# Changing a minibinder against a Nematocida Mog1p/PsbP-like protein

The target, a Mog1p/PsbP-like protein from Nematocida: MFLYDNSIDIKIPREHRDISQLIAAQNYQYMFAGGTDQDEFLIVDLMQPIPDVDLHIEDILGMNDVDGATVVSIQYTSTEFKRGIDTFLGKYRSSVRPVEVKKQPGMLDWMIAKVDGYISRNDGKVRLMHIYIGVTKYALSDIVLSLFKEGDVSAEKEAEIHEMMSTVKVLNSDIFITQ

The starting binder, 74 residues long: MELTPEEREAQRRAIREHVLWAYDFLLKRELYDAENGIGVENPEERKRELLSEEFRRESIERLMDFFLELADEQ

Modelled complex:
């Protein structure tokens, strides 16, 4: 799917519906709802580039008041992510070993964190959420994808999420040059 | 196969819970951005809009209409 006036290509899962305008989302942000009977949301953000990606991850988890956050896995394509990942794992007291992987030729560098955690609703109900956070490094922006899913995540669904988060492409950089 | 009246009522309750969570989830994000001046020209005006009862009611109504229509298509 081409986002931001055809400037960024993201392989949004086919069941995801753009709900950005239903809640008057800002122009740097897209919001998608997936599924029909379980909570599934994808948020796409264009963020300022930062050296240590742990701040993006912590902001997402903190913003949603995620309780009992458990890091399940981390993959990354460049040693530039290592310091931020190590800081994040230390703060969450995680023994997960991050896995360095080779990016596809021509792709931007990325990392993907999978985190399980609980989100409380206003009615007092608590939901176990599977949270996927993908950060793609572009010189002018950190492109941050966060997917929140309730219920079981099949291997096919997880592969689809990974494909989306590992193949973000910048087609046109003009959207970043306004400053 | 058509849903029984009991099954239809359960479906509507599930959709309402989904919408309420979607609203809360997305509102928290918008409030965070407004509080931190992210992509917002007038943070105080944006916050007042986001916290207004009118915005809440209209947003939930739009989300309910969307998800009910989606469920009927399936």
């Amino acid at each position: 799917m081409f986002l931001y006036d055809n400037s960024i290509d993201i392989k949004i899962p086919r069941e995801h519906r753009d709900i950005s305008q239903l809640i008057a989302a800002q122009n740097y942000q897209y919001m998608f709802a997936g599924g029909t009977d379980q909570d599934e949301f994808l948020i796409v953000d264009l963020m300022q580039p930062i050296p240590d990606v742990d701040l993006h991850i912590e902001d997402i988890l903190g913003m949603n008041d995620v309780d009992g956050a458990t890091v399940v896995s981390i993959q990354y394509t460049s040693t530039e992510f290592k310091r931020g990942i190590d800081t994040f794992l230390g703060k969450y007291r995680s023994s997960v070993r991050p896995v360095e992987v080779k990016k596809q030729p021509g792709m931007l560098d990325w990392m993907i964190a999978k985190v399980d955690g609980y989100i409380s609703r206003n009615d007092g109900k608590v939901r176990l959420m599977h949270i996927y956070i993908g950060v793609t490094k572009y010189a002018l922006s950190d492109i941050v994808l966060s997917l929140f899913k309730e219920g079981d995540v099949s291997a096919e669904k997880e592969a689809e999420i990974h494909e989306m988060m590992s193949t973000v492409k910048v087609l046109n950089s003009d959207i970043f040059i306004t400053q | 196969m058509e849903l029984t009246p009991e099954e239809r009522e359960a479906q509507r309750r599930a959709i309402r819970e989904h919408v309420l969570w979607a609203y809360d989830f997305l509102l928290k994000r918008e409030l965070y951005d407004a509080e931190n001046g992210i992509g917002v020209e007038n943070p105080e005006e944006r916050k007042r809009e986001l916290l207004s009862e009118e915005f809440r009611r209209e947003s939930i109504e739009r989300l309910m209409d969307f998800f009910l229509e989606l469920a009927d298509e399936q």

The binder's first helix lies across target strands bearing Met31, Phe41, Ile43 and Asp45, and reaches the target's Met63 and Asp65. Its third helix meets the target's Arg17, Leu22 and Ile23.

All structures and binding effects here are computational predictions; none is measured. Each design is compared with the reference, the best so far, which is initially the starting binder.

## Aspartate 24 to serine

The binder's Asp24 hydrogen-bonds to the target's Asn122. For predicted binding, is serine one to keep or toss?

Either: predicted binding is about the same, and the reference stays. The shorter serine only grazes Asn122, suggesting that this hydrogen bond contributes little.

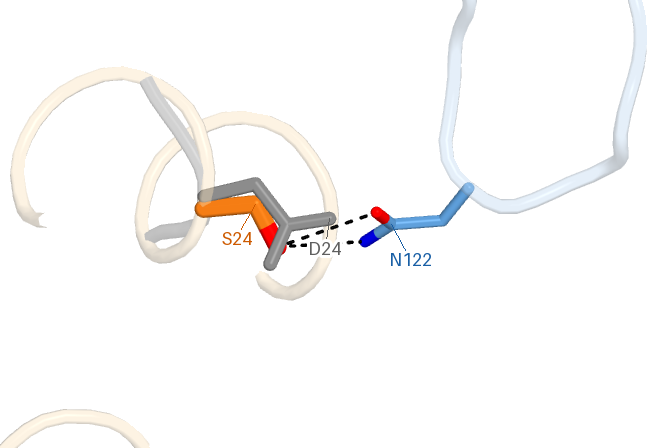
Aspartate 24 to serine beside the target's Asn122, with the old side chain gray, the new one orange and target residues blue. In every panel, a dashed line is a polar contact in that particular model; some don't hold up in repeat predictions, and the text doesn't count them.

## Glutamate 30 to isoleucine

The binder's Glu30 only brushes the target's Ala25, Gln26, Gln29 and Met31. Is the target predicted to be bound less tightly with isoleucine here?

No, more tightly, and this design becomes the reference. Ile30 rests against the target's Ile23 and Met31, although the binder loses hydrogen bonds to the target's Tyr28. A compact, nonpolar side chain probably fits this greasy patch better than a charged one.

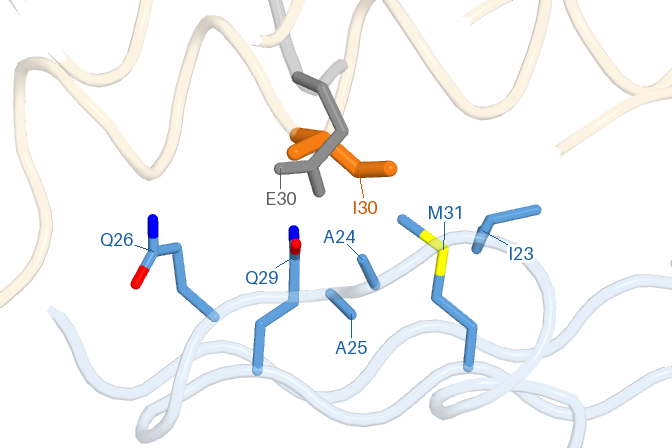
Glutamate 30 to isoleucine among the target's Ile23, Ala25, Gln26, Gln29 and Met31.

## Arginine 29 to glutamate and leucine 63 to asparagine

The binder's Arg29 forms a salt bridge with the target's Asp45, hydrogen-bonds to Ser146 and lies against Ile43, Ile60 and Met63. The binder's Leu63 contacts the target's Leu22 and Ile23. What is the predicted outcome of changing both?

Greatly impaired binding, so both are dropped. The binder cannot be placed reliably, leaving no new contacts to describe. Charge reversal and the loss of a nonpolar contact are both plausible causes, and this design cannot separate them.

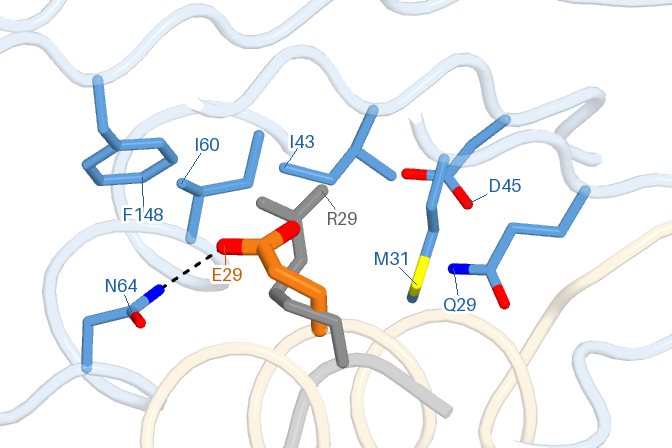
Arginine 29 to glutamate, with the target's Ile43, Asp45, Ile60 and Asn64.

## Tryptophan 21 to lysine and glutamate 73 to phenylalanine

The binder's Trp21 touches the target's Phe41, Ile119 and Arg121 and hydrogen-bonds to the Ser120 backbone. The binder's Glu73 pairs with the target's Arg17. Going by predicted binding, keep or toss?

Toss; predicted binding worsens, and the binder shifts position. Lys21 pairs with the target's Asp39 but sits near the like-charged Arg127, while Phe73 finds no stable contact. Losing the broad ring, the Arg17 salt bridge or both may be responsible.

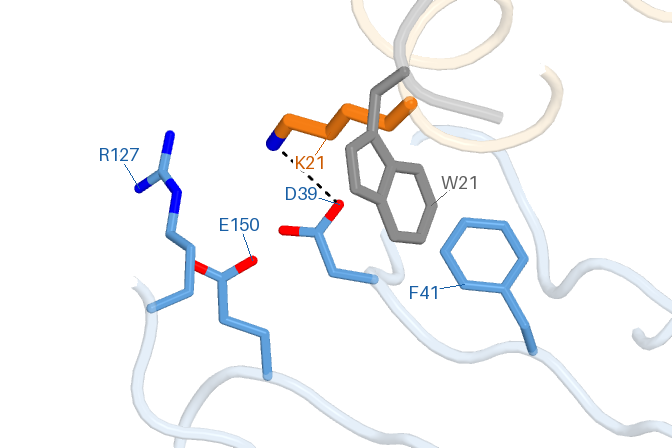
Tryptophan 21 to lysine near the target's Asp39, Phe41 and Arg127, with the old binder laid onto the new pose.

## Phenylalanine 55 to histidine

The binder's Phe55 leans on the target's Ile23 and Ala24. Is histidine expected to loosen binding?

No, predicted binding tightens, making this the new reference. His55 hydrogen-bonds to the backbone of the target's Ile23. A ring with polar nitrogens may suit this exposed backbone better than a purely nonpolar one.

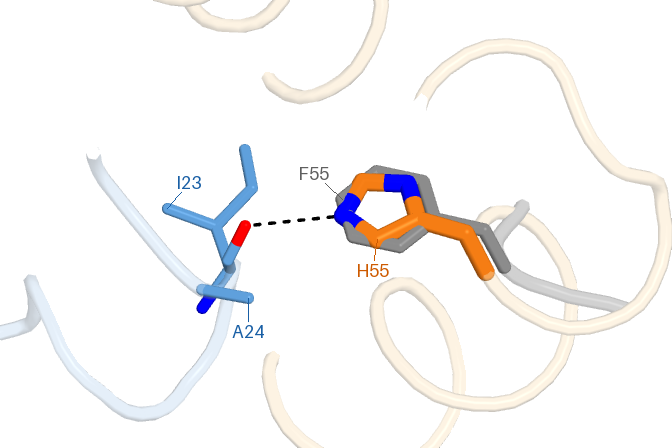
Phenylalanine 55 to histidine beside the target's Ile23 and Ala24.

## Histidine 18 to phenylalanine and tyrosine 23 to phenylalanine

The binder's His18 touches the target's Gln38 and Phe41, hydrogen-bonding to Arg121 and the Gln38 backbone. The binder's Tyr23 has no consistent contact. How would you characterise the predicted effect of this pair?

Improved binding, and both changes enter the reference. Phe18 still touches the target's Gln38 and Phe41, without the hydrogen bonds, and Phe23 settles against the target's Ile23. Added nonpolar contact may explain the gain, but neither change can be credited alone.

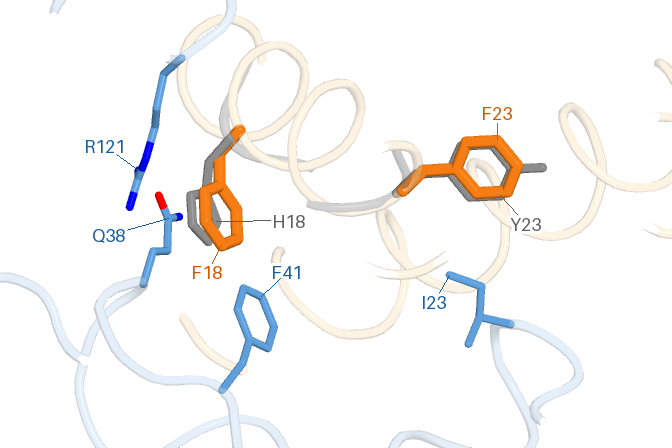
Histidine 18 to phenylalanine and tyrosine 23 to phenylalanine, with the target's Ile23, Gln38, Phe41 and Arg121.

## Lysine 28 to arginine

The binder's Lys28 lies along the target's Met63 and forms a salt bridge with Asp65. Does predicted binding say to keep or toss arginine?

Either; predicted binding hardly moves, so lysine stays. Arg28 makes the same contacts, presumably because it too offers a long chain with a positive tip.

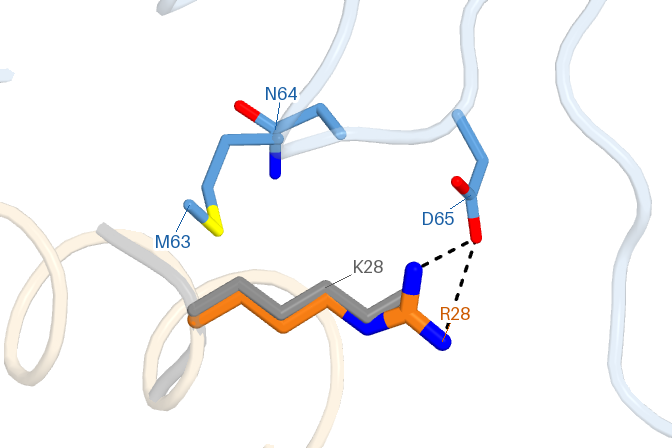
Lysine 28 to arginine near the target's Met63, Asn64 and Asp65.

## Serine 59 to tyrosine

The binder's Ser59 sits against the target's Ile23. Will the modelled grip be weaker with tyrosine?

Yes, much weaker, and serine stays. Tyr59 touches the target's Leu22, Ile23 and Ala24, but the binder's Leu26 leaves the target's Phe41, and backbone hydrogen bonds to the target's Asn64 and Gln29 disappear. The bulky ring probably pries the binder out of its fit.

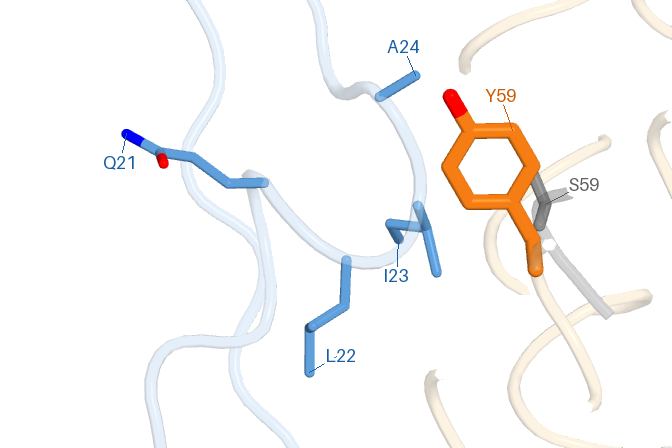
Serine 59 to tyrosine beside the target's Gln21, Leu22, Ile23 and Ala24.

## Arginine 29 to glutamate

The binder's Arg29 still pairs with the target's Asp45, hydrogen-bonds to Ser146 and contacts Ile43, Ile60 and Asn64. What is the predicted outcome of this change alone?

Impaired binding, so arginine remains. Glu29 touches the target's Met31, Ile43 and Met63 and hydrogen-bonds to Asn64, but places a negative charge near Asp45. Trading attraction for repulsion is the likely cost. The earlier pair fared worse, hinting that binder Leu63 matters too, though the reference then was different.

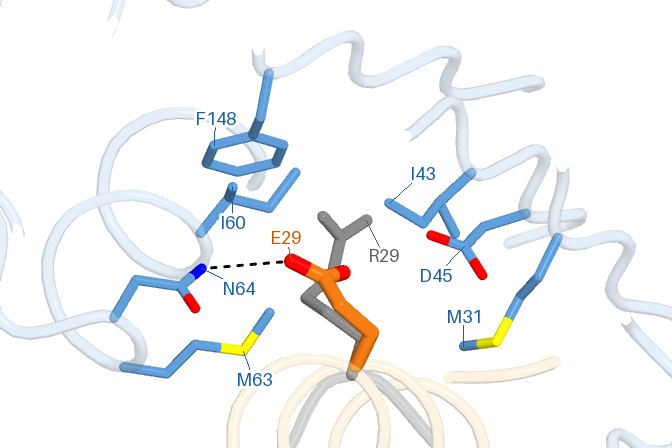
Arginine 29 to glutamate among the target's Met31, Ile43, Asp45, Met63 and Asn64.

## Glycine 37 to leucine

Gly37, in a binder loop, only skims the target's Leu46, Met47 and Gln48. Is leucine a keep or a toss for predicted binding?

A toss; predicted binding worsens. Leu37 reaches the target's Tyr28 and Leu46, but the binder's Phe23 loses the target's Ile23, and the binder's Asp33 moves against the like-charged target Asp45. The loop may need a backbone shape that glycine adopts more easily.

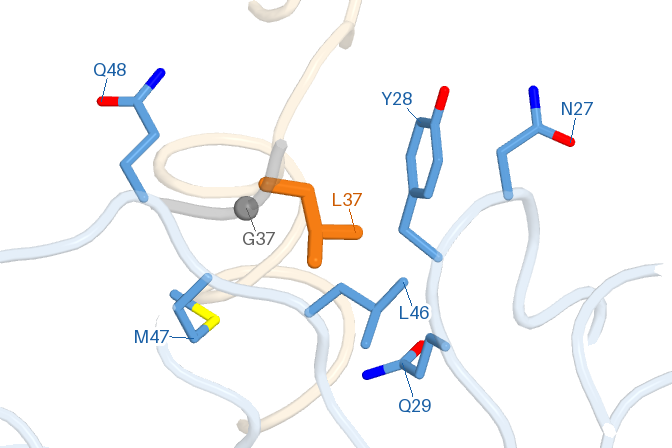
Glycine 37 to leucine near the target's Tyr28, Leu46, Met47 and Gln48.

## Leucine 70 to valine

The binder's Leu70 rests on the target's Arg17. Is the target predicted to be held less tightly with valine?

No, about equally tightly, and the reference stands. Val70 scarcely reaches Arg17, while the binder's Phe66 and Phe67 pick up the target's Ala33 and Phe41, respectively. The lost contact appears minor or easily offset.

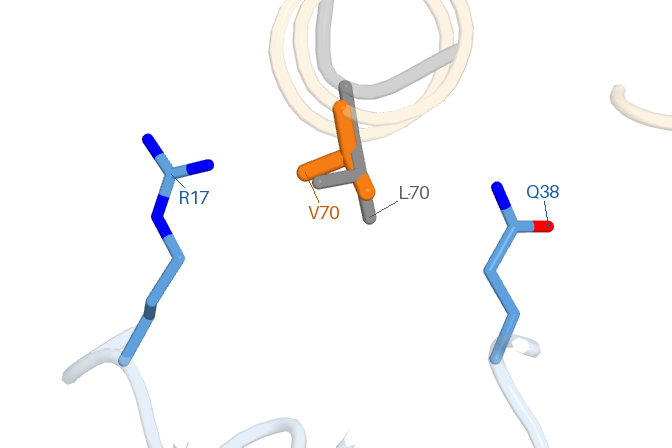
Leucine 70 to valine beside the target's Arg17 and Gln38.

## Leucine 27 to lysine

The binder's Leu27 has only a glancing contact with the target's Ile23. How does lysine affect predicted binding?

Predicted binding is impaired, so leucine is retained. Lys27 makes no lasting target contact, and the binder's Phe23 comes off the target's Ile23. Direct contacts explain little here; leucine may help hold neighbouring side chains in place.

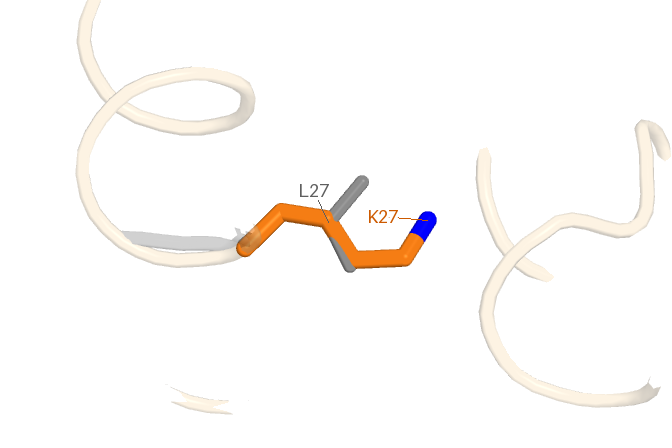
Leucine 27 to lysine, with no target residue close enough to be drawn.

## Phenylalanine 23 to asparagine

The binder's Phe23 presses against the target's Ile23. On predicted binding, should asparagine be kept or tossed?

Tossed; predicted binding worsens. Asn23 hardly meets Ile23, and the binder's Ile30 and Asp33 lose the target's Gln26. A short, polar side chain probably cannot cover the target's isoleucine as phenylalanine does.

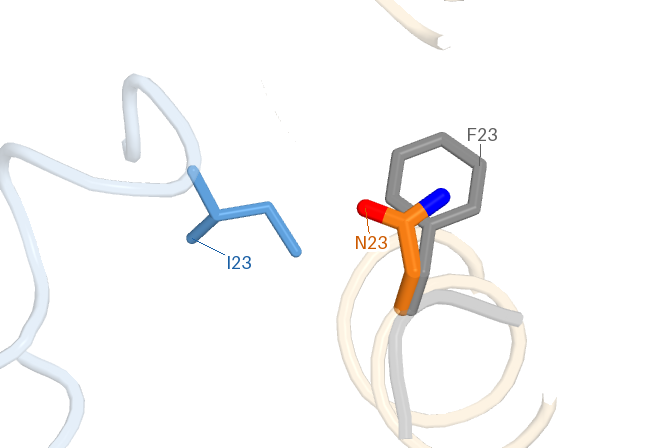
Phenylalanine 23 to asparagine beside the target's Ile23.

## Isoleucine 30 to phenylalanine

The binder's Ile30 nestles among the target's Ile23, Ala25, Gln26 and Met31. Is binding expected to be looser with phenylalanine?

Yes, far looser, and isoleucine stays. Phe30 keeps these neighbours except Gln26, but the binder's Phe23 and Leu26 lose the target's Ile23 and Phe41, respectively. Taken with the glutamate result, this suggests a pocket that favors nonpolar side chains but lacks room for this ring.

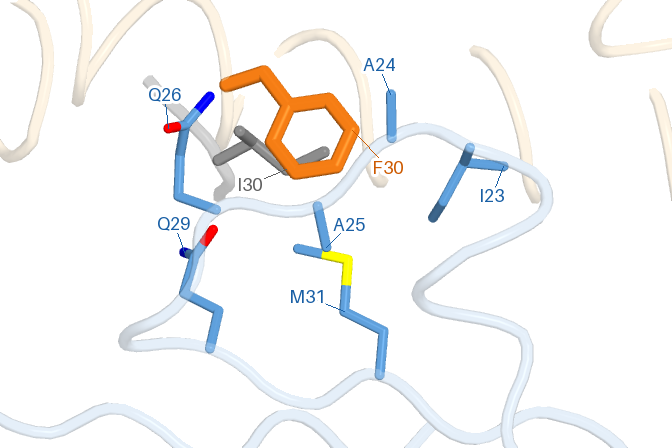
Isoleucine 30 to phenylalanine among the target's Ile23, Ala25, Gln26 and Met31.

## Lysine 28 to methionine

The binder's Lys28 contacts the target's Met63 and pairs with Asp65. What is the predicted outcome with methionine?

Impaired binding, so lysine is retained. Met28 still touches Met63 but cannot form the salt bridge. Since arginine serves about as well as lysine, positive charge is probably what counts.

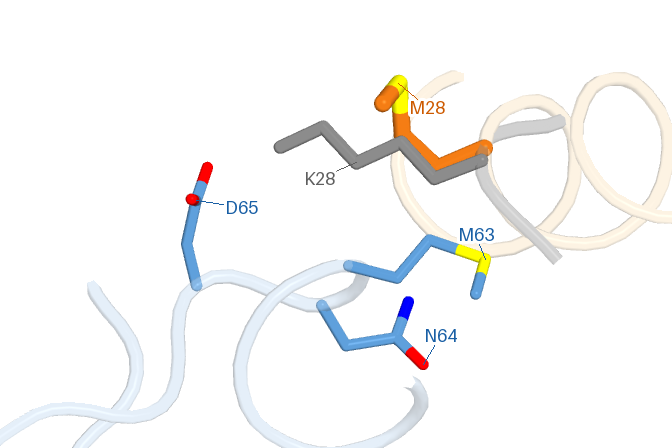
Lysine 28 to methionine near the target's Met63, Asn64 and Asp65.

## What does this target want from a binder?

The best design overall: MELTPEEREAQRRAIREFVLWAFDFLLKRILYDAENGIGVENPEERKRELLSEEHRRESIERLMDFFLELADEQ

It carries glutamate 30 to isoleucine, phenylalanine 55 to histidine, histidine 18 to phenylalanine and tyrosine 23 to phenylalanine. Its predicted binding is far better than the starting binder's, and its interface is modelled with confidence.

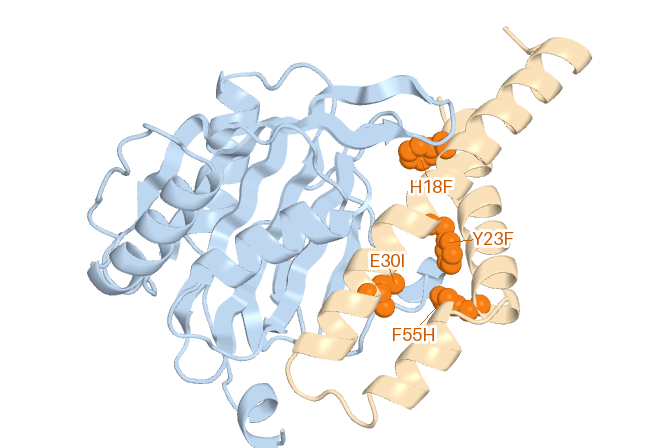
The whole final complex, with the target pale blue, the binder pale orange and side chains that differ from the start as orange spheres.

The predictions favor a nonpolar face on the first helix. Binder Phe18, Trp21, Phe25 and Leu26 surround the target's Phe41, though none is tested alone. Binder Phe23 and a modestly sized Ile30 cover the target's Ile23, with Ile30 also meeting Met31. Beside this face, they favor positive charges: arginine at binder position 29 for the target's Asp45, and lysine or arginine at binder position 28 for Asp65.

Elsewhere on the binder, they favor histidine at 55, leucine at 27, a small residue at 59 and glycine at 37, while positions 24 and 70 tolerate the smaller residues tried. They argue against removing either positive charge, putting a small polar residue at 23, or adding bulk at 30, 37 or 59, where a larger side chain can cost contacts across the interface.